The target was the plasmid stabilization protein ParE from Alphaproteobacteria.

Target sequence: MNVGGFRLSAPAEAELDRILDWSEEQFHAVGRMRYAALLVQAMQDLADDPQREGVGWVRPVKHPVGVYHAWHSRDHVPDPAERVHDPRHAVVFRIAEDGVADILGFVHDHMLRGRALRRIVRGNPFAPH

Starting antibody Fv, with heavy (HC) and light (LC) chains each numbered sequentially: VH: QVQLQESGPGLVKPSETLSLTCTVSGFSVSSQRLHWVRQAPGKGLEWLGVILRGGKTKYNTPFTSRLTISVDTSKNQFSLKLSSVTAADTAVYYCARLLGLYLDHWGQGTLVTVSS VL: EIVLTQSPDFQSVTPKEKVTITCRASQSVDYLLHWYQQKPDQSPKLLIKHFTDLHSGIPSRFSGSGSGTDFTLTINSLEAEDAATYYCQQSKYSKATFGQGTKLEIK

Co-folded model of the target and the binder:
Amino acid sequence: MNVGGFRLSAPAEAELDRILDWSEEQFHAVGRMRYAALLVQAMQDLADDPQREGVGWVRPVKHPVGVYHAWHSRDHVPDPAERVHDPRHAVVFRIAEDGVADILGFVHDHMLRGRALRRIVRGNPFAPH
Amino acid sequence: QVQLQESGPGLVKPSETLSLTCTVSGFSVSSQRLHWVRQAPGKGLEWLGVILRGGKTKYNTPFTSRLTISVDTSKNQFSLKLSSVTAADTAVYYCARLLGLYLDHWGQGTLVTVSS
Amino acid sequence: EIVLTQSPDFQSVTPKEKVTITCRASQSVDYLLHWYQQKPDQSPKLLIKHFTDLHSGIPSRFSGSGSGTDFTLTINSLEAEDAATYYCQQSKYSKATFGQGTKLEIK
């Protein structure tokens, strides 16, 4: 079974852990679980259709990079009781040559600027040189 | 080697259903998004629809009531059915693979003529 | 819905000359604009992806450029084999859209 058709880079895994640790500190274990479910759903939605509504494409480097605010996946979480009301993060990704969604990182929507995007992409093991 | 090959009847009567199959090799039909595109004689390319990895389909608006795209994973094929055809549906039909964000491989195309 | 409008529809061209073809999108396509070449009785072939990136095996006389909603395909020093119809296509949305095509014929 293909585990969803996306891959997290090591920097993306580290940032995800930081986001979820912060969510647990603010909203306890239930909040952590709900935010994790949302971010996983967002990555799965991108793997299924990287052209879905809410994806913006930019070129901070040679190849296009997608930016997708997790808000666009909030109603796709199967259990309504597990949905996040006001998500604040966007997923930063690219499509690899094999068609898989490579997750480069996550960014808070207040920090979503060209400089932050270039920082996420530069040196990322999933980004072309 | 990535290959796509369209097959099906070359003649279809008006009001009947046009049915085509695209057989693929070099990749799994379940791993990529797959498109149908047609071209009437002397005309441009017209997008018909796509089947996504999860099996959901999206169709061009004029075809939403007549078009069905489906996949058969066991045969590594995907198919097109277009119901209630008229002479306006006479065209060369192509299947194509979307690798990431662009159509990198196309079938050779098959002409379907709708004639009474 | 995104509409791609190419110009010109048809051009009679002379070998060795520079040829430009334009594609205008009705709204932003976020750099996701691709060019295909279709020779008579053949299927389309990917020429340029992401508006500027030459696909593998495509001669360097082909180039792409653009910004915003306006994109250009250029053939520097046309060859006789370049007589074909050229299509732009956007992939910002799953509903792919093609331009109406530009046919180049040798004089």
């Amino acid at each position: 079974m293909n585990v969803g058709g996306f891959r997290l880079s090591a920097p993306a895994e580290a940032e995800l852990d930081r986001i979820l640790d912060w969510s647990e500190e603010q909203f306890h274990a239930v909040g952590r679980m709900r935010y994790a479910a949302l971010l996983v759903q967002a990555m799965q939605d991108l793997a299924d259709d990287p052209q879905r509504e809410g994806v913006g494409w930019v070129r901070p480097v040679k190849h296009p990079v997608g930016v997708y605010h997790a808000w666009h996946s909030r109603d796709h979480v199967p259990d309504p009781a597990e949905r996040v009301h006001d998500p604040r993060h966007a997923v930063v990704f690219r499509i690899a040559e094999d068609g898989v969604a490579d997750i480069l990182g996550f960014v808070h929507d207040h920090m979503l600027r060209g400089r932050a995007l270039r920082r996420i992409v530069r040196g990322n093991p999933f980004a072309p040189h | 080697q990535v290959q796509l090959q369209e097959s099906g009847p070359g003649l279809v009567k008006p009001s009947e259903t046009l049915s085509l199959t695209c057989t693929v090799s070099g990749f799994s039909v379940s791993s990529q998004r797959l498109h149908w595109v047609r071209q009437a004689p002397g005309k441009g390319l017209e997008w018909l629809g796509v089947i996504l990895r999860g099996g959901k389909t999206k169709y061009n608006t004029p075809f939403t009531s007549r078009l069905t795209i489906s996949v058969d994973t066991s045969k590594n094929q995907f198919s097109l059915k277009l119901s209630s055809v008229t002479a306006a549906d006479t065209a060369v039909y192509y299947c194509a693979r979307l690798l990431g964000l662009y159509l990198d491989h196309w079938g050779q195309g098959t002409l379907v003529t709708v004639s009474s | 819905e995104i509409v791609l409008t190419q110009s010109p529809d048809f051009q009679s061209v002379t070998p060795k000359e520079k040829v430009t073809i334009t594609c205008r999108a009705s709204q932003s396509v976020d750099y996701l604009l691709h060019w295909y070449q279709q020779k008579p009785d053949q299927s389309p072939k990917l020429l340029i992806k992401h508006f500027t990136d030459l696909h593998s095996g495509i001669p360097s006389r082909f180039s792409g450029s653009g910004s915003g909603t306006d994109f250009t395909l250029t053939i520097n020093s046309l060859e006789a084999e370049d007589a074909a119809t050229y299509y732009c296509q956007q992939s910002k949305y799953s509903k792919a859209t093609f331009g109406q095509g530009t046919k180049l014929e040798i004089k």

All structures and binding effects described here, however plausible, were computed rather than measured.

The first variant had glycine in place of LC Tyr31, a CDR-L1 residue that lay against target Val58 and Arg59. Applied to the starting design, which served as the initial reference, this mutation was predicted to be detrimental to binding. Glycine made no lasting contact, and hydrogen bonds from HC Arg33, LC Asp30 and LC Thr52 to the target disappeared. Removing the side chain entirely may have both reduced packing and loosened the loop.

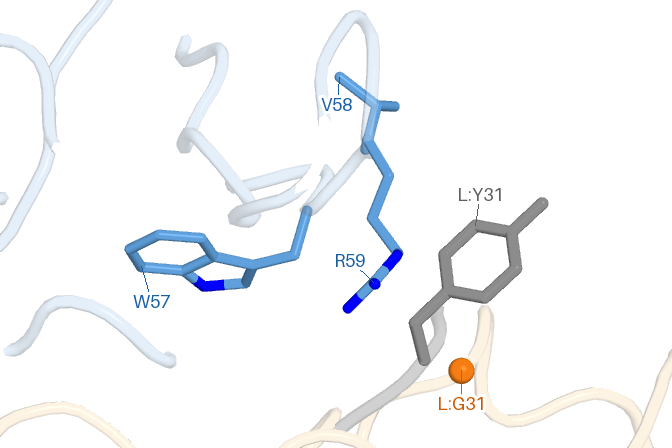
Glycine in place of LC Tyr31 near target Trp57, Val58 and Arg59, with the old side chain gray, the new residue orange and the target residues blue. Each close-up shows one of several predicted models, with close polar atoms joined by dashes; the discussion ignores those that don't recur across predictions.

Asparagine was next put in place of LC Asp30, which rested against target Trp57 and hydrogen-bonded to its backbone. Taken on its own, this mutation appeared to disfavor predicted binding strongly. The variant could not be placed reliably on the target. Because asparagine is nearly the same size as aspartate, the carboxylate's charge or hydrogen-bond acceptors probably mattered.

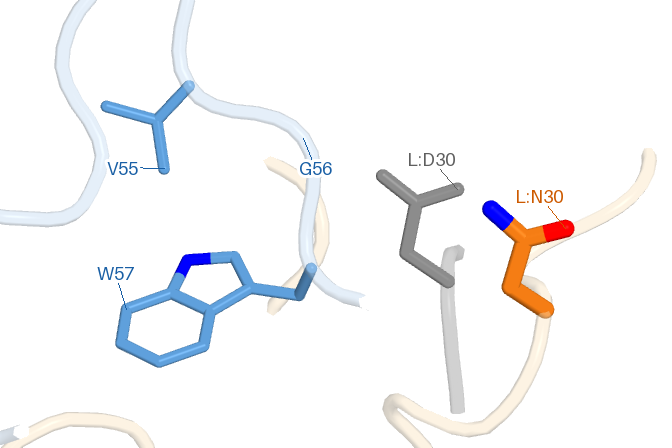
Asparagine in place of LC Asp30, with target Val55, Gly56 and Trp57.

Histidine in place of HC Leu98 altered a CDR-H3 residue that only grazed target Gln51. The computed effect was highly unfavorable for binding. No dependable binding mode emerged, and so slight an original contact could not explain the loss. Leucine may instead have supported the shape of the loop.

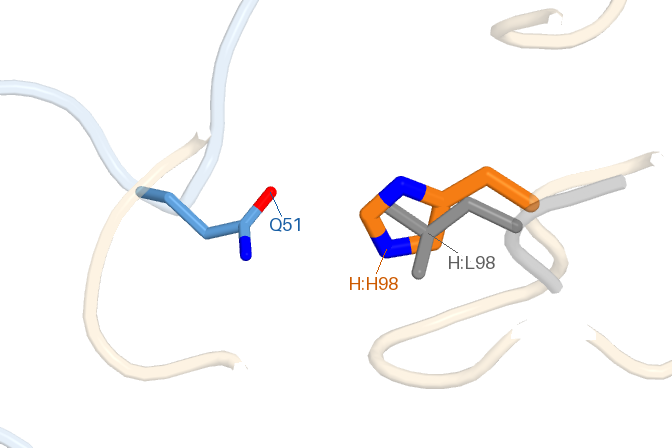
Histidine in place of HC Leu98, with target Gln51.

In CDR-H2, aspartate was introduced in place of HC Leu52, which sat against target Asp49. The predicted verdict on binding was roughly steady, and the reference was retained. The new aspartate made no persistent contact, possibly because target Asp49 repelled it. The salt bridges of HC Lys58 and LC Asp53 were lost, as was the hydrogen bond of LC Asp30. In apparent compensation, HC Leu99 met target Asp98 and Gly99, and LC Lys49 paired with target Glu97.

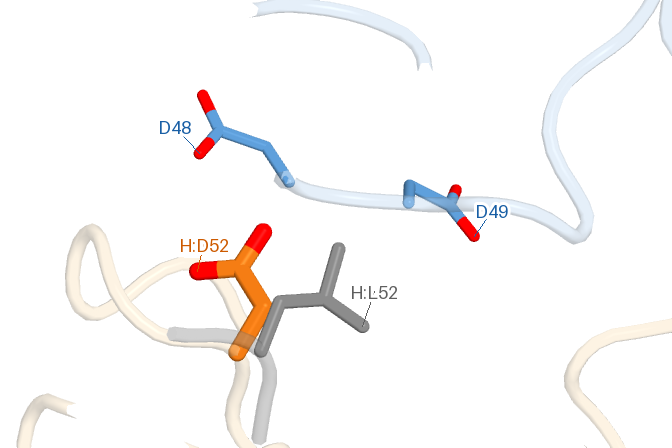
Aspartate in place of HC Leu52, with target Asp48 and Asp49.

Another variant carried tryptophan in place of LC Phe51, a CDR-L2 residue leaning on target Arg59. With tryptophan present, modelled binding stayed about level, and the mutation was not kept. The larger ring also lay against target Arg59, suggesting that either aromatic residue could serve. LC Tyr31 lost contact with target Val58, and LC Thr52 lost its hydrogen bond to target Arg59, at little apparent cost.

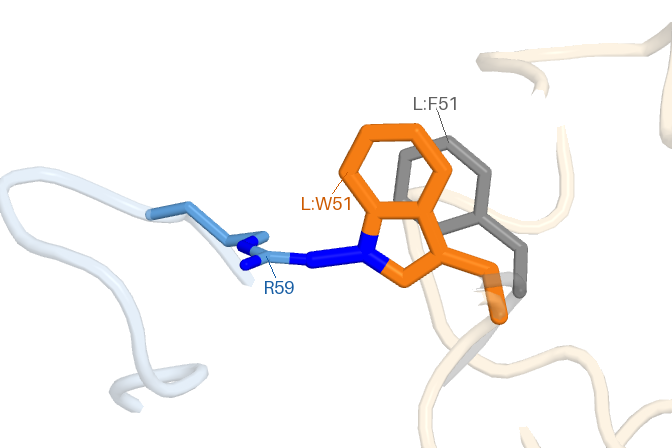
Tryptophan in place of LC Phe51, with target Arg59.

Phenylalanine in place of HC Tyr102 was combined with tyrosine in place of LC Ser91. The former position, in CDR-H3, had no stable target contact, while the latter, in CDR-L3, hydrogen-bonded through its backbone to target Gln51. Applied to the reference, the pair was predicted to be severely detrimental to binding. The arrangement of the complex became uncertain. A bulky ring might have crowded the site around target Gln51, but neither mutation was examined alone.

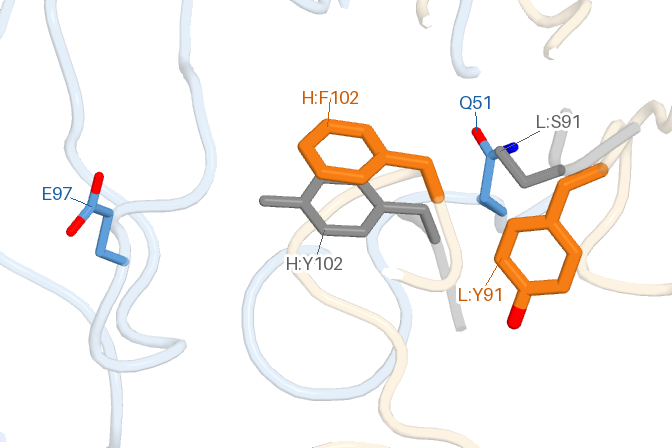
Tyrosine in place of LC Ser91 and phenylalanine in place of HC Tyr102, with target Gln51 and Glu97.

Tyrosine was then tried in place of LC Asp30, the CDR-L1 partner of target Trp57 and its backbone. By itself, the mutation appeared to disfavor computed binding greatly. No trustworthy bound structure was obtained. As neither an amide nor an aromatic ring had substituted for aspartate, the position seemed to prefer a small acidic side chain.

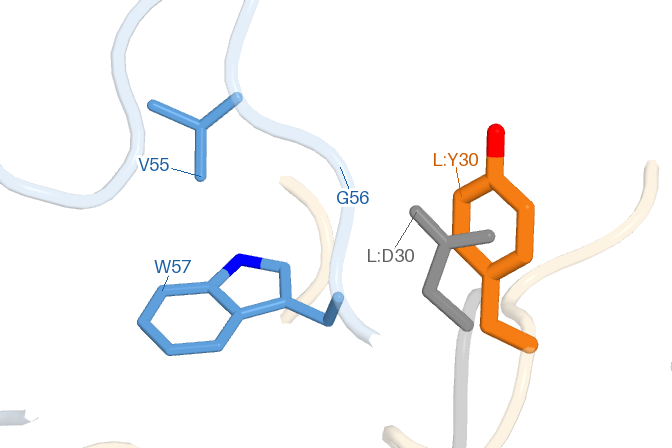
Tyrosine in place of LC Asp30, with target Val55, Gly56 and Trp57.

The next variant had tyrosine in place of HC Gln32 and methionine in place of HC Leu98. The CDR-H1 glutamine had hydrogen-bonded to the backbone of target Asp98, and the leucine had brushed target Gln51. The joint effect was predicted to be unfavorable for binding. Tyrosine bonded instead to the backbone of target Glu97 and lay over target Asp98 and Gly99, while methionine kept the marginal contact. These contacts did not explain the decline, which could not be assigned to either mutation.

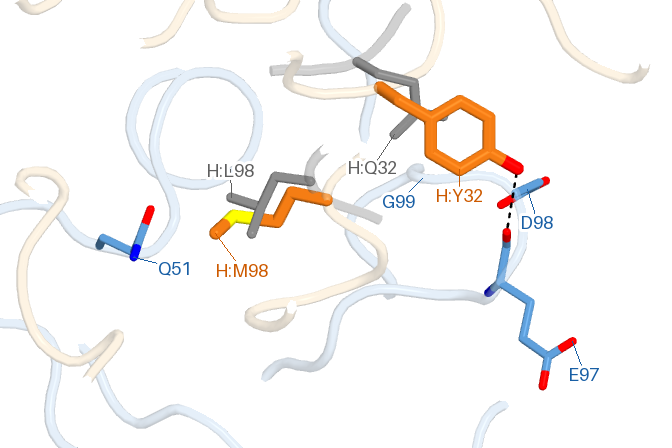
Tyrosine in place of HC Gln32 and methionine in place of HC Leu98, with target Gln51, Glu97, Asp98 and Gly99.

Arginine in place of HC Lys58 changed the CDR-H2 residue that formed a salt bridge with target Asp49. The modelled verdict was that binding worsened. Arginine preserved the bridge but came close to target Arg52, and LC Thr52 and LC Asp53 lost their polar links to target Arg59. Repulsion between the neighboring positive charges was a plausible cause.

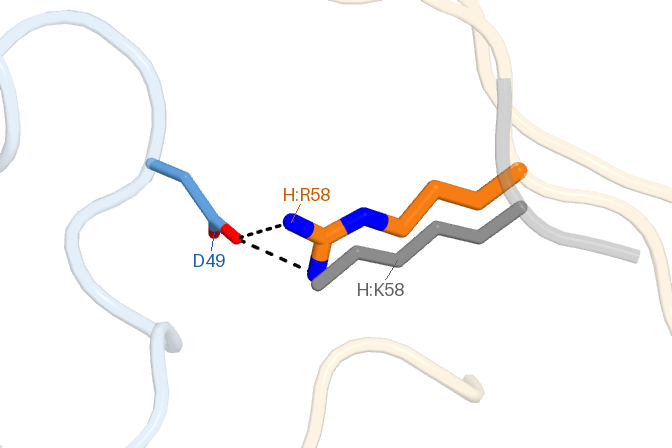
Arginine in place of HC Lys58, with target Asp49.

Arginine was also tried in place of HC Leu98, at the fringe of target Gln51. With this mutation present, predicted binding fell sharply. The binder had no well-defined position on the target. Together with the histidine variant, this suggested that the site tolerated polar or charged groups poorly, perhaps because it contributed to packing within the antibody.

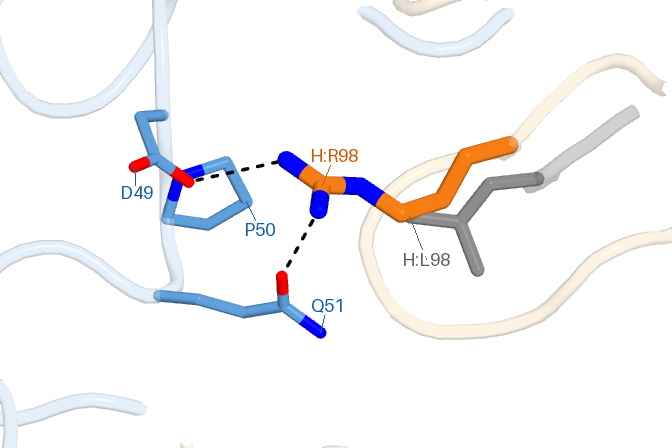
Arginine in place of HC Leu98, with target Asp49, Pro50 and Gln51.

Valine in place of HC Gly100 was paired with tyrosine in place of LC Asp53. The CDR-H3 glycine had just reached target Ile95, and the CDR-L2 aspartate had formed a salt bridge with target Arg59. Applied together, the mutations were predicted to be detrimental to binding. The new contacts could not be established with confidence. Branching close to the loop backbone or removal of the negative charge could each have contributed.

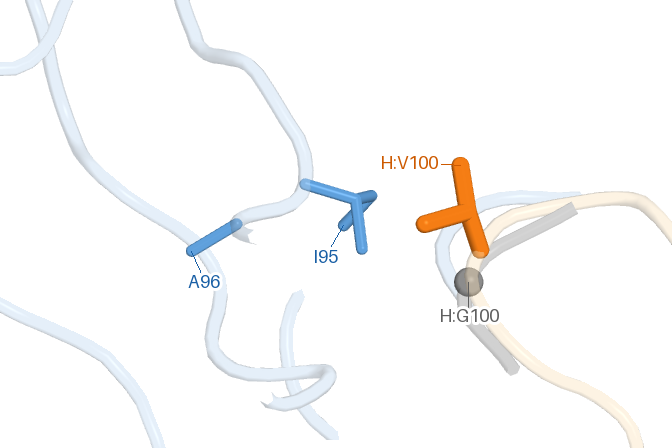
Valine in place of HC Gly100, with the variant laid onto the reference pose beside target Ile95 and Ala96.

Histidine in place of HC Arg33 was paired with glutamate in place of LC Tyr31. The CDR-H1 arginine had contacted target Pro50 and hydrogen-bonded to target Gln51, while the tyrosine had rested on target Val58 and Arg59. Taken together, the mutations appeared to favor predicted binding, and this variant became the reference. Histidine only skimmed target Asp48 and Pro50, glutamate lightly touched target Arg59, and the LC Thr52 hydrogen bond was lost. These sparser contacts did not account for the gain. A better charge match near target Arg59 was one possibility, although neither mutation could be credited separately.

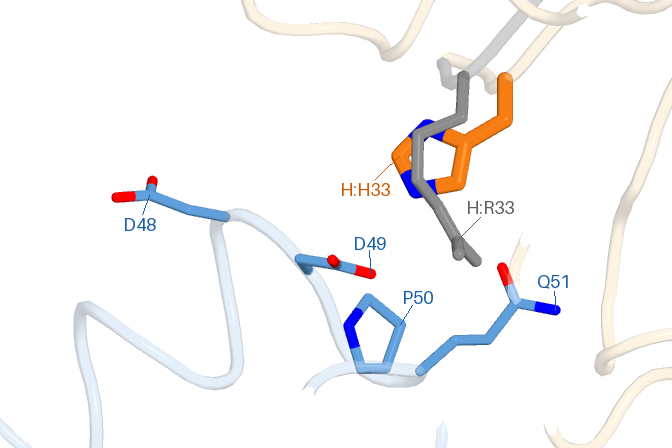
Histidine in place of HC Arg33, with target Asp48, Asp49, Pro50 and Gln51.

The new reference received leucine in place of LC Asp30 and asparagine in place of LC Ser94. The aspartate had still engaged target Trp57 and its backbone, whereas the CDR-L3 serine had only faint contact with target Asp49 and Gln51. The expected effect on binding was strongly unfavorable, and the pair was discarded. No reliable complex was modelled. Loss of the carboxylate fitted the earlier results at LC position 30, though the asparagine might also have played a part.

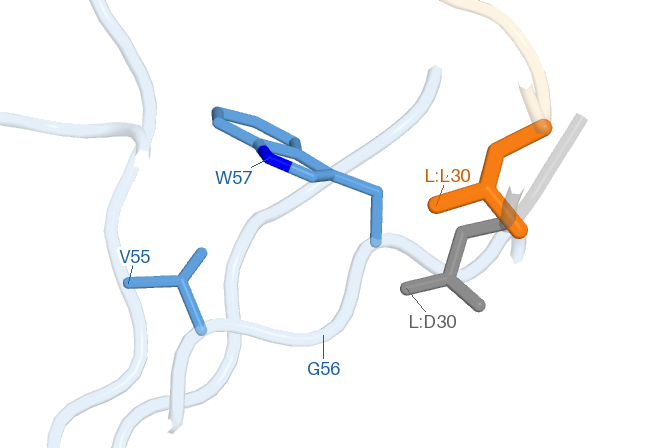
Leucine in place of LC Asp30, with target Val55, Gly56 and Trp57.

Glutamine was then put in place of HC Gly100, which had minimal contact with target Ile95. The computed verdict was greatly improved binding, and the variant became the reference. Glutamine hydrogen-bonded to the backbone of target Ile95 and lay along target Ile95, Ala96 and Glu97. Hydrogen bonds also appeared between the LC Glu31 backbone and target Arg59, between LC Lys92 and the target Val55 backbone, and between LC Ser94 and target Asp49. A long side chain ending in an amide probably reached the target strand in a way that glycine and valine could not, steadying the wider interface.

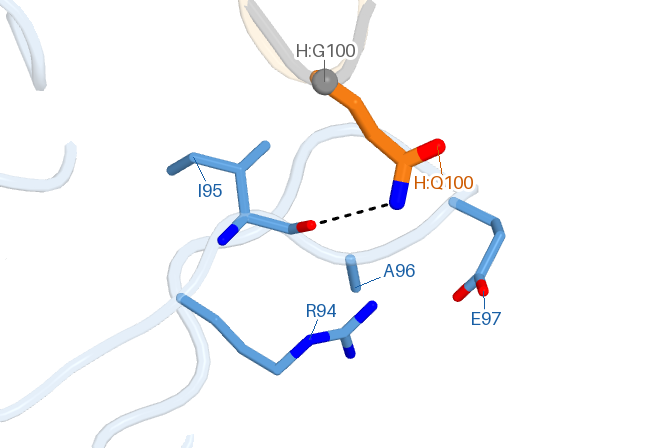
Glutamine in place of HC Gly100, with target Arg94, Ile95, Ala96 and Glu97.

Threonine in place of LC Ser94 modified a residue that now hydrogen-bonded to target Asp49. With threonine present, predicted binding stayed essentially level, and serine was retained. The hydrogen bond persisted, suggesting that the shared hydroxyl sufficed and the extra methyl group added little.

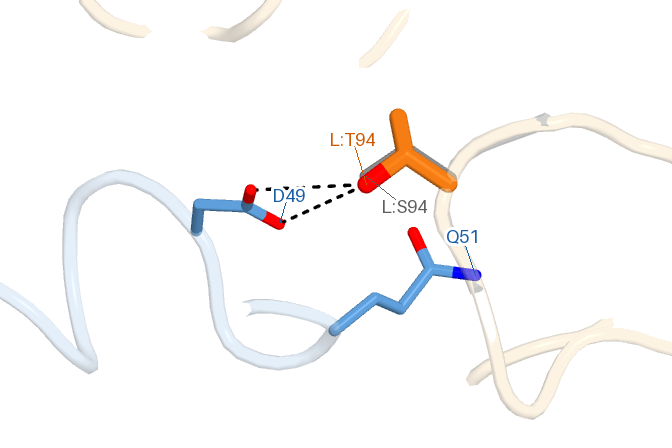
Threonine in place of LC Ser94, with target Asp49 and Gln51.

The best design overall carried histidine in place of HC Arg33, glutamine in place of HC Gly100 and glutamate in place of LC Tyr31. It was predicted to bind far better than the starting design, and its interface was modelled with confidence.

Final sequences: VH: QVQLQESGPGLVKPSETLSLTCTVSGFSVSSQHLHWVRQAPGKGLEWLGVILRGGKTKYNTPFTSRLTISVDTSKNQFSLKLSSVTAADTAVYYCARLLQLYLDHWGQGTLVTVSS VL: EIVLTQSPDFQSVTPKEKVTITCRASQSVDELLHWYQQKPDQSPKLLIKHFTDLHSGIPSRFSGSGSGTDFTLTINSLEAEDAATYYCQQSKYSKATFGQGTKLEIK

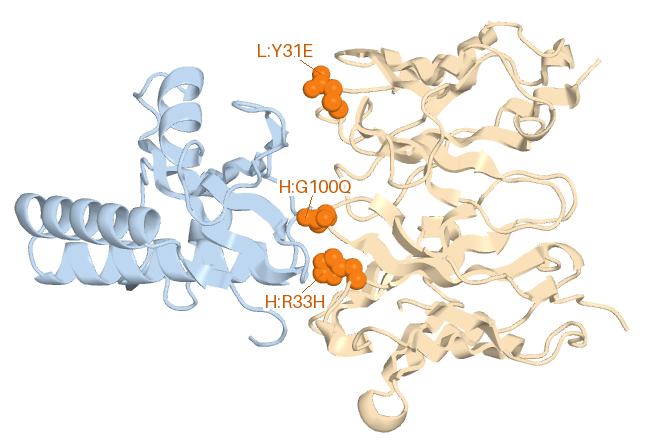
The whole final complex, with the target pale blue, the binder pale orange and the side chains that differ from the start as orange spheres.

Overall, the predictions favored a binder that hydrogen-bonded to the backbone of the target's strands. The clearest preferences were glutamine at HC position 100, reaching target Ile95, and aspartate at LC position 30, meeting target Trp57 alongside the hydrophobic HC Leu101 and LC Leu32. Target Arg59 was accommodated by the acidic LC Glu31, adopted together with HC His33, and by an aromatic ring at LC position 51. Target Asp49 was suited by lysine at HC position 58 and a small hydroxyl side chain at LC position 94, while the CDR-L3 backbone held target Gln51.

The predictions disfavored replacing LC Asp30, putting histidine or arginine in place of HC Leu98, and using glycine at LC position 31 or arginine at HC position 58. Tyrosine at LC position 91 and valine at HC position 100 also warranted caution, although each was seen only alongside another mutation.